Designing a nanobody against a BrnT family toxin

The starting design was a nanobody (VHH) that sat against a bacterial BrnT family toxin, using all three CDR loops and part of its framework. Every structure and binding effect described here was computed, not measured.

Target sequence: MHDENFEWDDGKAAENEAKHGVTFDMAREVFQDSFAIDIDDRSSAYGEDRFLIIGTVDGRLLTVAYTMRGETIRIISARSAAPYERRMYHEENKA

Starting nanobody: QVQLQESGGGLVQPGGSLRLSCAASGFTFGNLAMYWVRQAPEKGLEWVSTISRDGGSTYYKDSVKGRFTVSRDNAKNTLYLQMNSLKPEDAAQYYCARSLGISAGPAYRGQGTQVTVSS

Folding the sequences together gives this model.
């Protein structure tokens, strides 16, 4: 899939849904969460640097791995947020 | 509460330079990647630059590579954008952001700072 803002490999999207129960259509909606937070994902230092965005879609807190491809966001994977990611999301959004 | 305050904009001639600053509070600045985005009149928000939480990795849109440098000082909770060799197409309202989630709310950016490039 490729449009002006997002791209992804459809095969990877199907694998991700089978493994994590999260579609990449849901994953791109995380970028609509006005309280989302982004961190770098240092585990990919030898290839494309990638980032994690943590945000909510339909009441679920998701973590989406992505990289910048020029001006397009390439979605790599998506899953439910881990405990420490949930803690970070709530801590960084406290009033 | 999350607050971001941009500053350092102004009027420059083509080829000129500006340094933008972004003062952050209300969150743990050093835990998050940070972004510069910009908006020209009647246009959508445009990504400009990304910097990792420790400042070790930087990323730029192609049209600003080699001219703009993003940096951060986590001890001062401040993000910077050094803009050199400015062109008329760089004229925009510049915002710092802690997320590329841009659609719903300005909770992640301040009021911005205006960069005007006049011939």
């Amino acid at each position: 899939m490729h449009d002006e803002n997002f791209e992804w490999d459809d095969g990877k999207a199907a694998e991700n849904e089978a493994k994590h129960g999260v579609t990449f259509d849901m994953a791109r909606e995380v970028f609509q969460d006005s309280f989302a937070i982004d961190i770098d994902d240092r585990s990919s230092a030898y290839g494309e640097d990638r980032f994690l965005i943590i945000g909510t879609v339909d009441g679920r807190l998701l973590t989406v791995a992505y990289t910048m491809r020029g001006e397009t966001i390439r979605i790599i994977s998506a899953r439910s947020a881990a405990p420490y990611e949930r803690r970070m999301y709530h801590e960084e959004n406290k009033a | 509460q999350v607050q971001l305050q941009e500053s350092g904009g102004g009027l420059v001639q083509p080829g000129g330079s500006l340094r933008l600053s972004c003062a952050a509070s209300g969150f743990t600045f050093g835990n998050l990647a940070m972004y510069w985005v910009r908006q020209a009149p009647e246009k959508g928000l445009e990504w400009v630059s990304t910097i990792s939480r420790d400042g070790g990795s930087t990323y730029y849109k192609d049209s600003v590579k080699g001219r703009f440098t993003v940096s951060r000082d986590n001890a001062k909770n401040t993000l910077y954008l050094q803009m050199n060799s400015l062109k008329p197409e760089d004229a925009a309202q510049y915002y710092c952001a802690r997320s590329l989630g841009i659609s719903a709310g300005p909770a992640y950016r301040g009021q911005g700072t205006q960069v005007t490039v006049s011939s």

Residues are numbered sequentially along each chain, not by an antibody scheme. The binder's Ala33 paired its backbone with that of Asp38, on a target strand, while binder Tyr35 and Ser99 hydrogen-bonded to the same aspartate. CDR2 met target Asp40, Arg42 and Phe51. Binder Thr28, Asn31 and Arg98 reached Glu92 on a target helix, and binder Leu100 rested against target Phe31, Tyr66 and Ile73. Each mutant was built on and compared with the incumbent, the best design so far.

1. S52D with R98S was predicted to destabilize the complex. Binder Ser52 had rested against target Asp40, and binder Arg98 had hydrogen-bonded to target Asn93 and the backbone of Glu92. The mutant could not be placed reliably, but repulsion between aspartates and the loss of arginine's reach were both plausible costs.

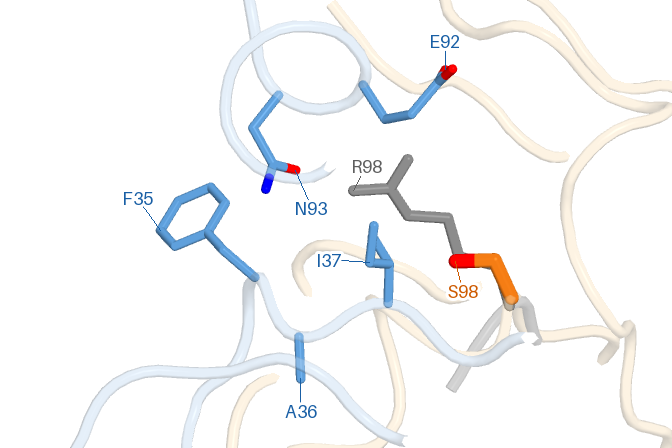
R98S overlaid on the earlier pose near target Glu92 and Asn93, with the old side chain gray, the new one orange and target residues blue. Dashes in these pictures mark polar contacts in a single prediction; the discussion ignores those that don't recur across predictions.

2. S57G and Y59D together were also computed to be destabilizing. Binder Ser57 had only grazed target Asp49, whereas binder Tyr59 had hydrogen-bonded to it and lain against target Phe51. No dependable pose emerged, though trading an aromatic ring for a carboxylate beside an aspartate seemed a poor match.

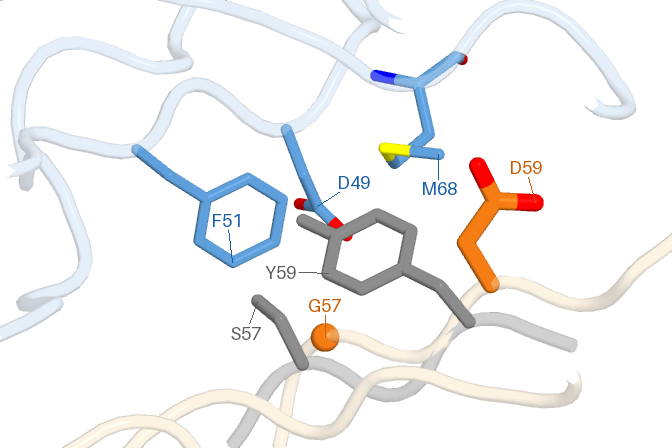
Y59D and S57G with target Asp49, Phe51 and Met68.

3. For L32F, R98N and L100M, the prediction was a less stable complex. The original residues had contacted target Ile37, the Glu92 helix and the Phe31 patch, respectively. With all of these altered and the new binding mode uncertain, no single mutation could be blamed.

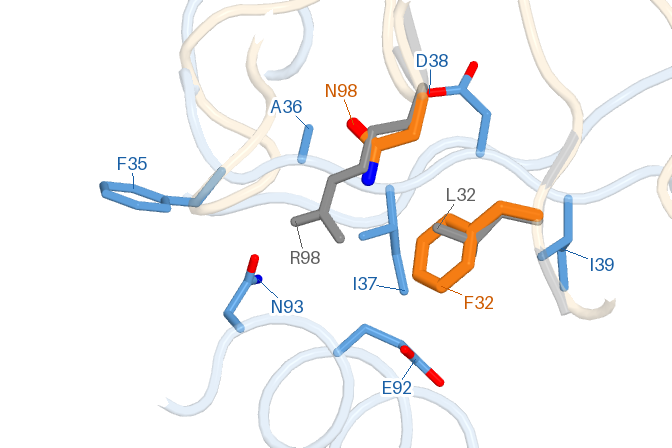
L32F and R98N overlaid on the earlier pose near target Ile37, Glu92 and Asn93.

4. F27Y, A33L and D54R were predicted to destabilize the complex. Binder Phe27 had been marginal, but Ala33 had fitted against target Asp38, Ile39 and Phe51, and binder Asp54 had formed a salt bridge with target Arg42. Leucine may have crowded the strand, and the charge reversal may have repelled Arg42, although there was no trustworthy pose to check.

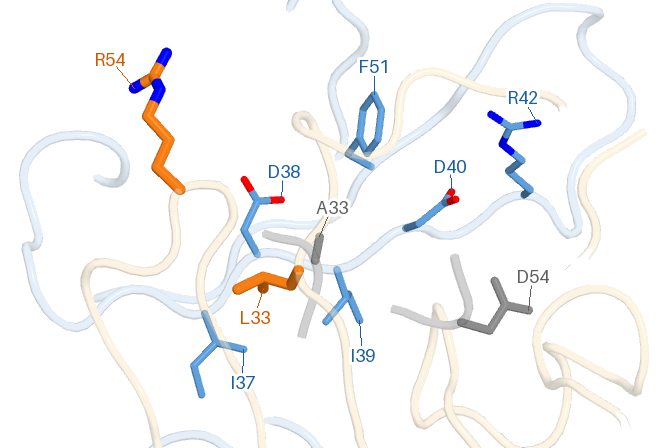
A33L and D54R with target Asp38, Ile39, Arg42 and Phe51.

5. Pairing L32F with S99G lowered the predicted stability. Binder Leu32 had leaned on target Ile37, where a ring might fit less well, and glycine lacked the hydroxyl that Ser99 could offer target Asp38. The mutant's placement was too uncertain to separate these explanations.

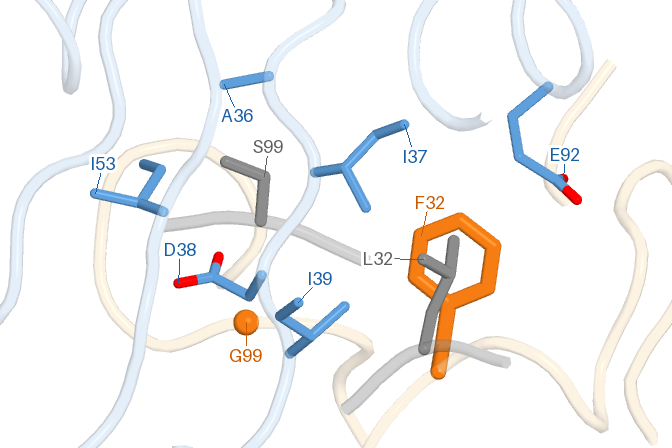
L32F and S99G with target Ala36, Ile37 and Asp38.

6. Y35D plus Y108R was modelled as destabilizing. Binder Tyr35 had hydrogen-bonded to target Asp38 and Tyr66, while binder Tyr108 had covered target Ser34 and Phe35. The new geometry was unresolved, but lost aromatic surface and an acid facing Asp38 were likely liabilities.

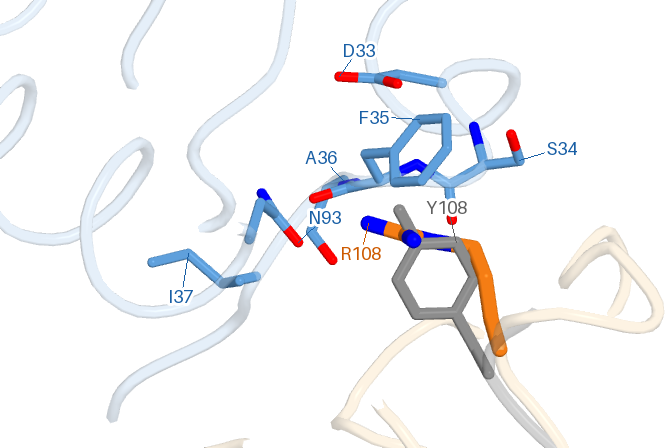
Y108R overlaid on the earlier pose near target Asp33, Ser34 and Phe35.

7. A104F with P106G was predicted to stabilize the complex, and this mutant became the incumbent. Binder Ala104 had only brushed target Ser34, and binder Pro106 had made no lasting contact. The new Phe104 reached target Ile73. Binder Ala107 took over from Tyr108 against target Ser34, and binder Ser99 gained a hydrogen bond to the backbone of target Ala36. Glycine may have freed CDR3 to bring the ring onto hydrophobic surface, though neither mutation was tested alone.

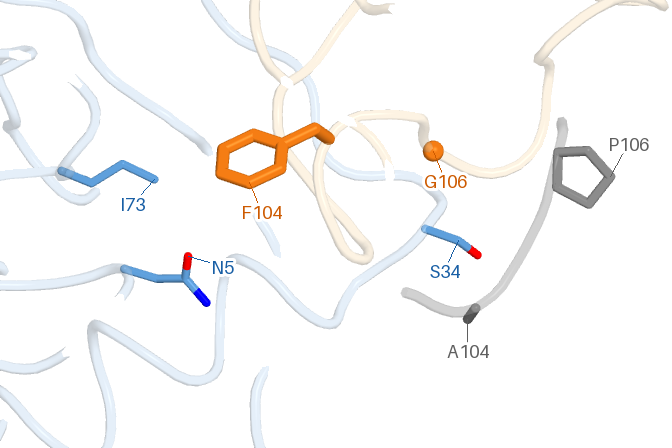
A104F and P106G, with the two binders superimposed, near target Asn5, Ser34 and Ile73.

8. A33L and S99E were predicted to destabilize the complex severely. Binder Ala33 had paired with target Asp38, and binder Ser99 had bonded to the backbone of target Ala36. No reliable arrangement was found. Extra bulk along the strand and a negative charge near Asp38 could each have been responsible.

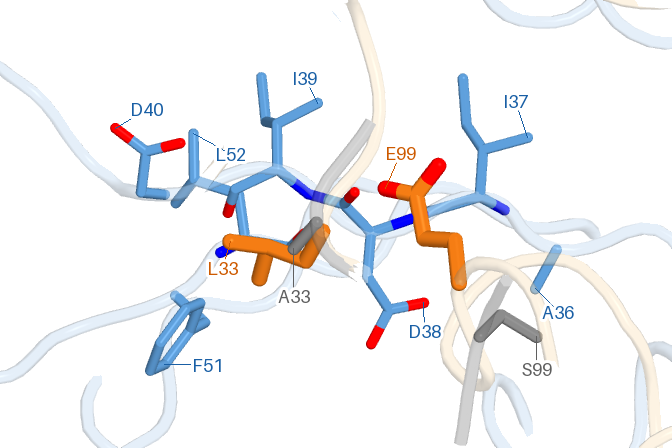
A33L and S99E overlaid on the earlier pose near target Ala36, Asp38 and Phe51.

9. S52N, G101A and A107G were predicted to stabilize the complex greatly, and all were carried forward. Binder Asn52 stayed against target Asp40, and binder Ala101 settled onto target Phe31, which glycine had only skimmed. Binder residue 107 switched its backbone pairing from target Ser34 to Asp33. Binder Arg98 gained backbone pairing with target Asp38, and the Phe104 ring spread onto target Phe6 and Phe31. Some hydrogen bonds disappeared, including that between binder Ile102 and target Phe31. The pattern suggested a better seating of CDR3 as a whole.

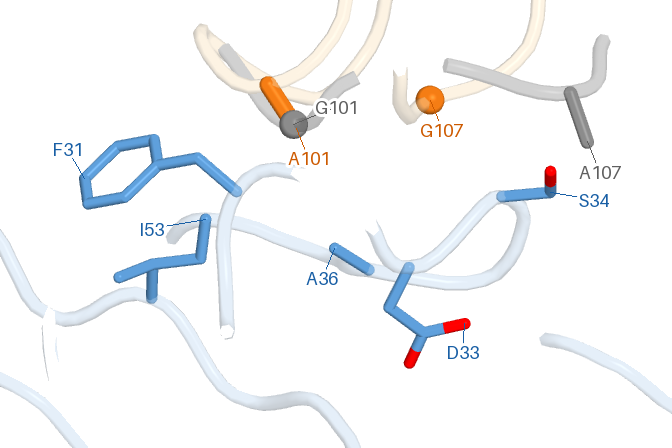
A107G and G101A, with the two binders superimposed, near target Phe31, Asp33 and Ser34.

10. With A101S and F104L, the modelled complex became far less stable. Binder Ser101 still touched target Phe31, but brought a hydroxyl to a nonpolar contact. Binder Leu104 kept target Asn5, Phe6 and Phe31 while losing Ile73. Much of the interface survived, so the cost may have lain in poorer filling of this hydrophobic patch.

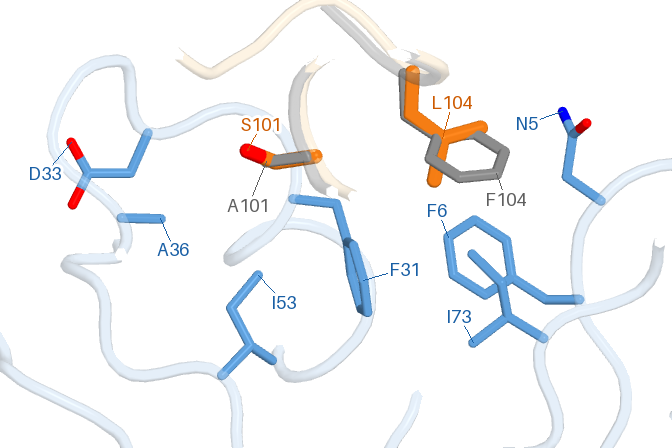
F104L and A101S with target Asn5, Phe6, Phe31 and Ile73.

11. F27P and A33P brought a large predicted destabilization. Binder Pro33 lost the backbone hydrogen bond to target Asp38, consistent with proline having no amide hydrogen, and also lost contact with target Phe51. Binder Pro27 pressed against target Glu92, but binder Asn31 no longer bonded there, and binder Leu32 left target Ile37. The prolines probably distorted CDR1.

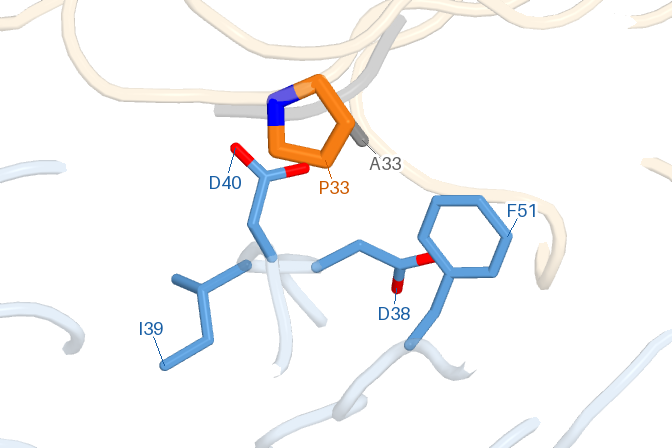
A33P with target Asp38, Ile39, Asp40 and Phe51.

12. N31Y with A101I was computed to be strongly destabilizing. Binder Tyr31 failed to keep asparagine's hydrogen bond to target Glu92. Binder Ile101 touched more of the target, adding Ser34 and Ala36, yet backbone hydrogen bonds from binder Arg53 and Arg98 to the target strand vanished. The larger side chains may have pushed the partners out of alignment.

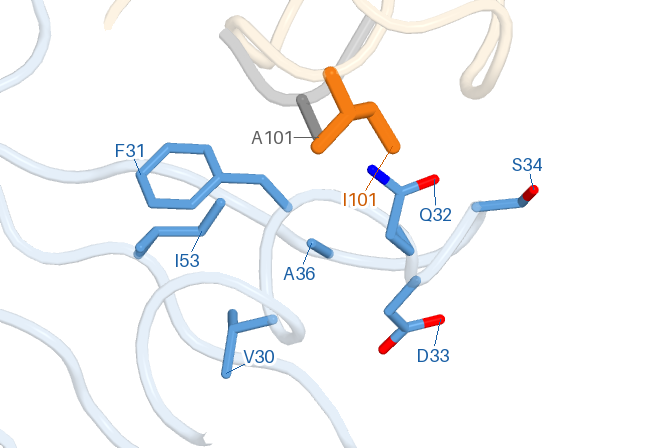
A101I with target Phe31, Ser34, Ala36 and Ile53.

13. For S99R and G106P, the predicted stability fell sharply. Binder Ser99 had nestled against target Ala36 and Ile37 while bonding to Asp38, and binder Gly106 had by now paired with the backbone of target Phe31. The mutant had no convincing pose. Arginine was probably too large despite its complementary charge, and proline could not donate a backbone hydrogen bond.

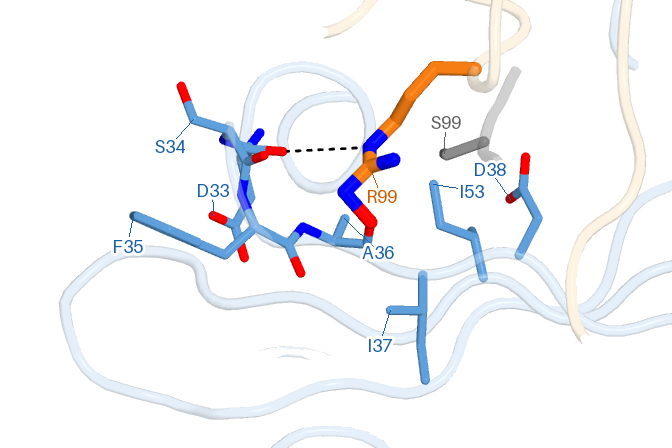
S99R with target Ala36, Ile37 and Asp38.

14. R98K and G106A were predicted to destabilize the complex substantially. Binder Lys98 kept the charge but lost arginine's hydrogen bonds to target Asp38, Glu92 and Asn93. Binder Ala106 rested on target Gln32 instead of pairing with Phe31, and neighboring binder residues Phe104 and Gly107 lost backbone bonds too. Even conservative mutations apparently upset this loop's fit.

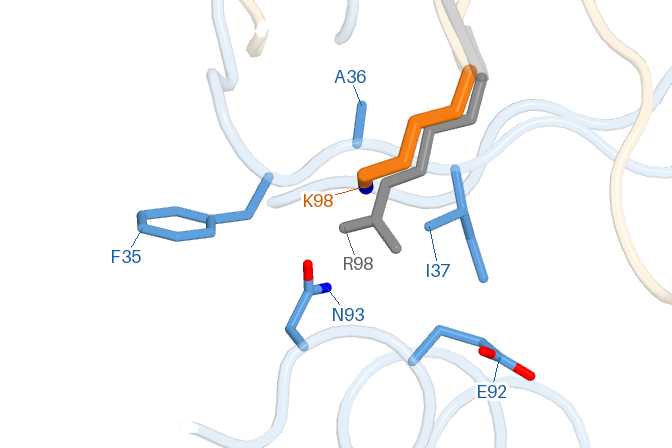
R98K with target Phe35, Ile37, Glu92 and Asn93.

15. R53H plus I102V stabilized the complex in the prediction, giving a new incumbent. Binder Arg53 had formed a salt bridge with target Asp40 but sat close to the positive target Arg42. His53 hydrogen-bonded to Asp40 through both backbone and side chain and, being largely neutral, may have relieved that repulsion. Neither Ile102 nor Val102 of the binder held a steady target contact, so any contribution there went unexplained.

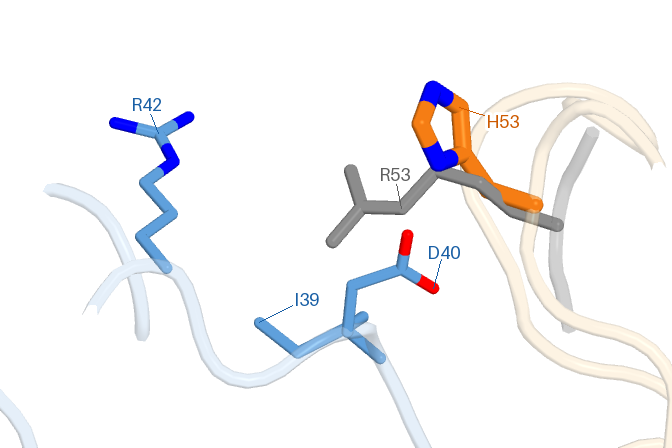
R53H with target Ile39, Asp40 and Arg42.

16. N52L and F104Y were predicted to destabilize the complex greatly. Binder Leu52 reached target Phe51 but gave up the hydrogen bond that Asn52 now made to target Asp40. Binder Asp54 came close to that same acid, and binder Ala33 lost its snug fit against target Asp38 and Phe51. Binder Tyr104 kept the ring's contacts and added a hydrogen bond to the backbone of target Glu71. The contacts pointed toward position 52, without clearing the tyrosine.

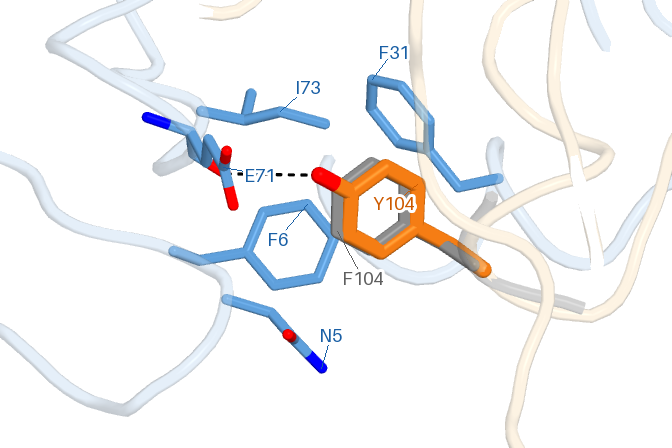
F104Y with target Phe6, Phe31, Glu71 and Ile73.

The best design was mutant 15, carrying S52N, R53H, G101A, I102V, A104F, P106G and A107G. It was predicted to form a far more stable complex than the starting nanobody, with a confidently modelled interface.

Final nanobody: QVQLQESGGGLVQPGGSLRLSCAASGFTFGNLAMYWVRQAPEKGLEWVSTINHDGGSTYYKDSVKGRFTVSRDNAKNTLYLQMNSLKPEDAAQYYCARSLAVSFGGGYRGQGTQVTVSS

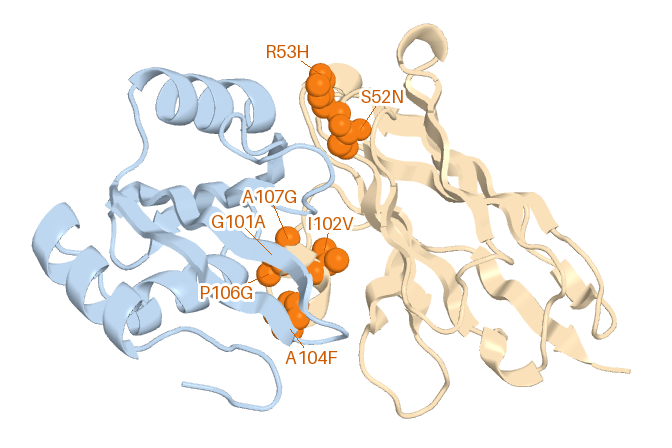
The whole final complex, with the target pale blue, the binder pale orange and side chains that differ from the start as orange spheres.

Overall, the predictions favored a binder that met the target's acidic strand with backbone pairing and neutral hydrogen-bonding groups. That meant a small Ala33, with Tyr35 and Ser99, at target Asp38, and binder Asn52 and His53 at target Asp40. Binder Thr28, Asn31 and Arg98 held the target helix at Glu92, while aromatic Tyr59 covered target Phe51.

Around target Phe6, Phe31 and Ile73, the predictions favored nonpolar binder side chains of fitting size: Leu100, a small Ala101 and an aromatic Phe104. Glycines at binder positions 106 and 107 appeared to let CDR3 pair with the target backbone. The disfavored mutants carried new acids near target aspartates, bulk at binder position 33 or 99, polar or branched residues at 101, prolines at backbone-pairing sites, or replacements for Arg98. Because mutations always came in groups, these preferences remained inferences about individual positions.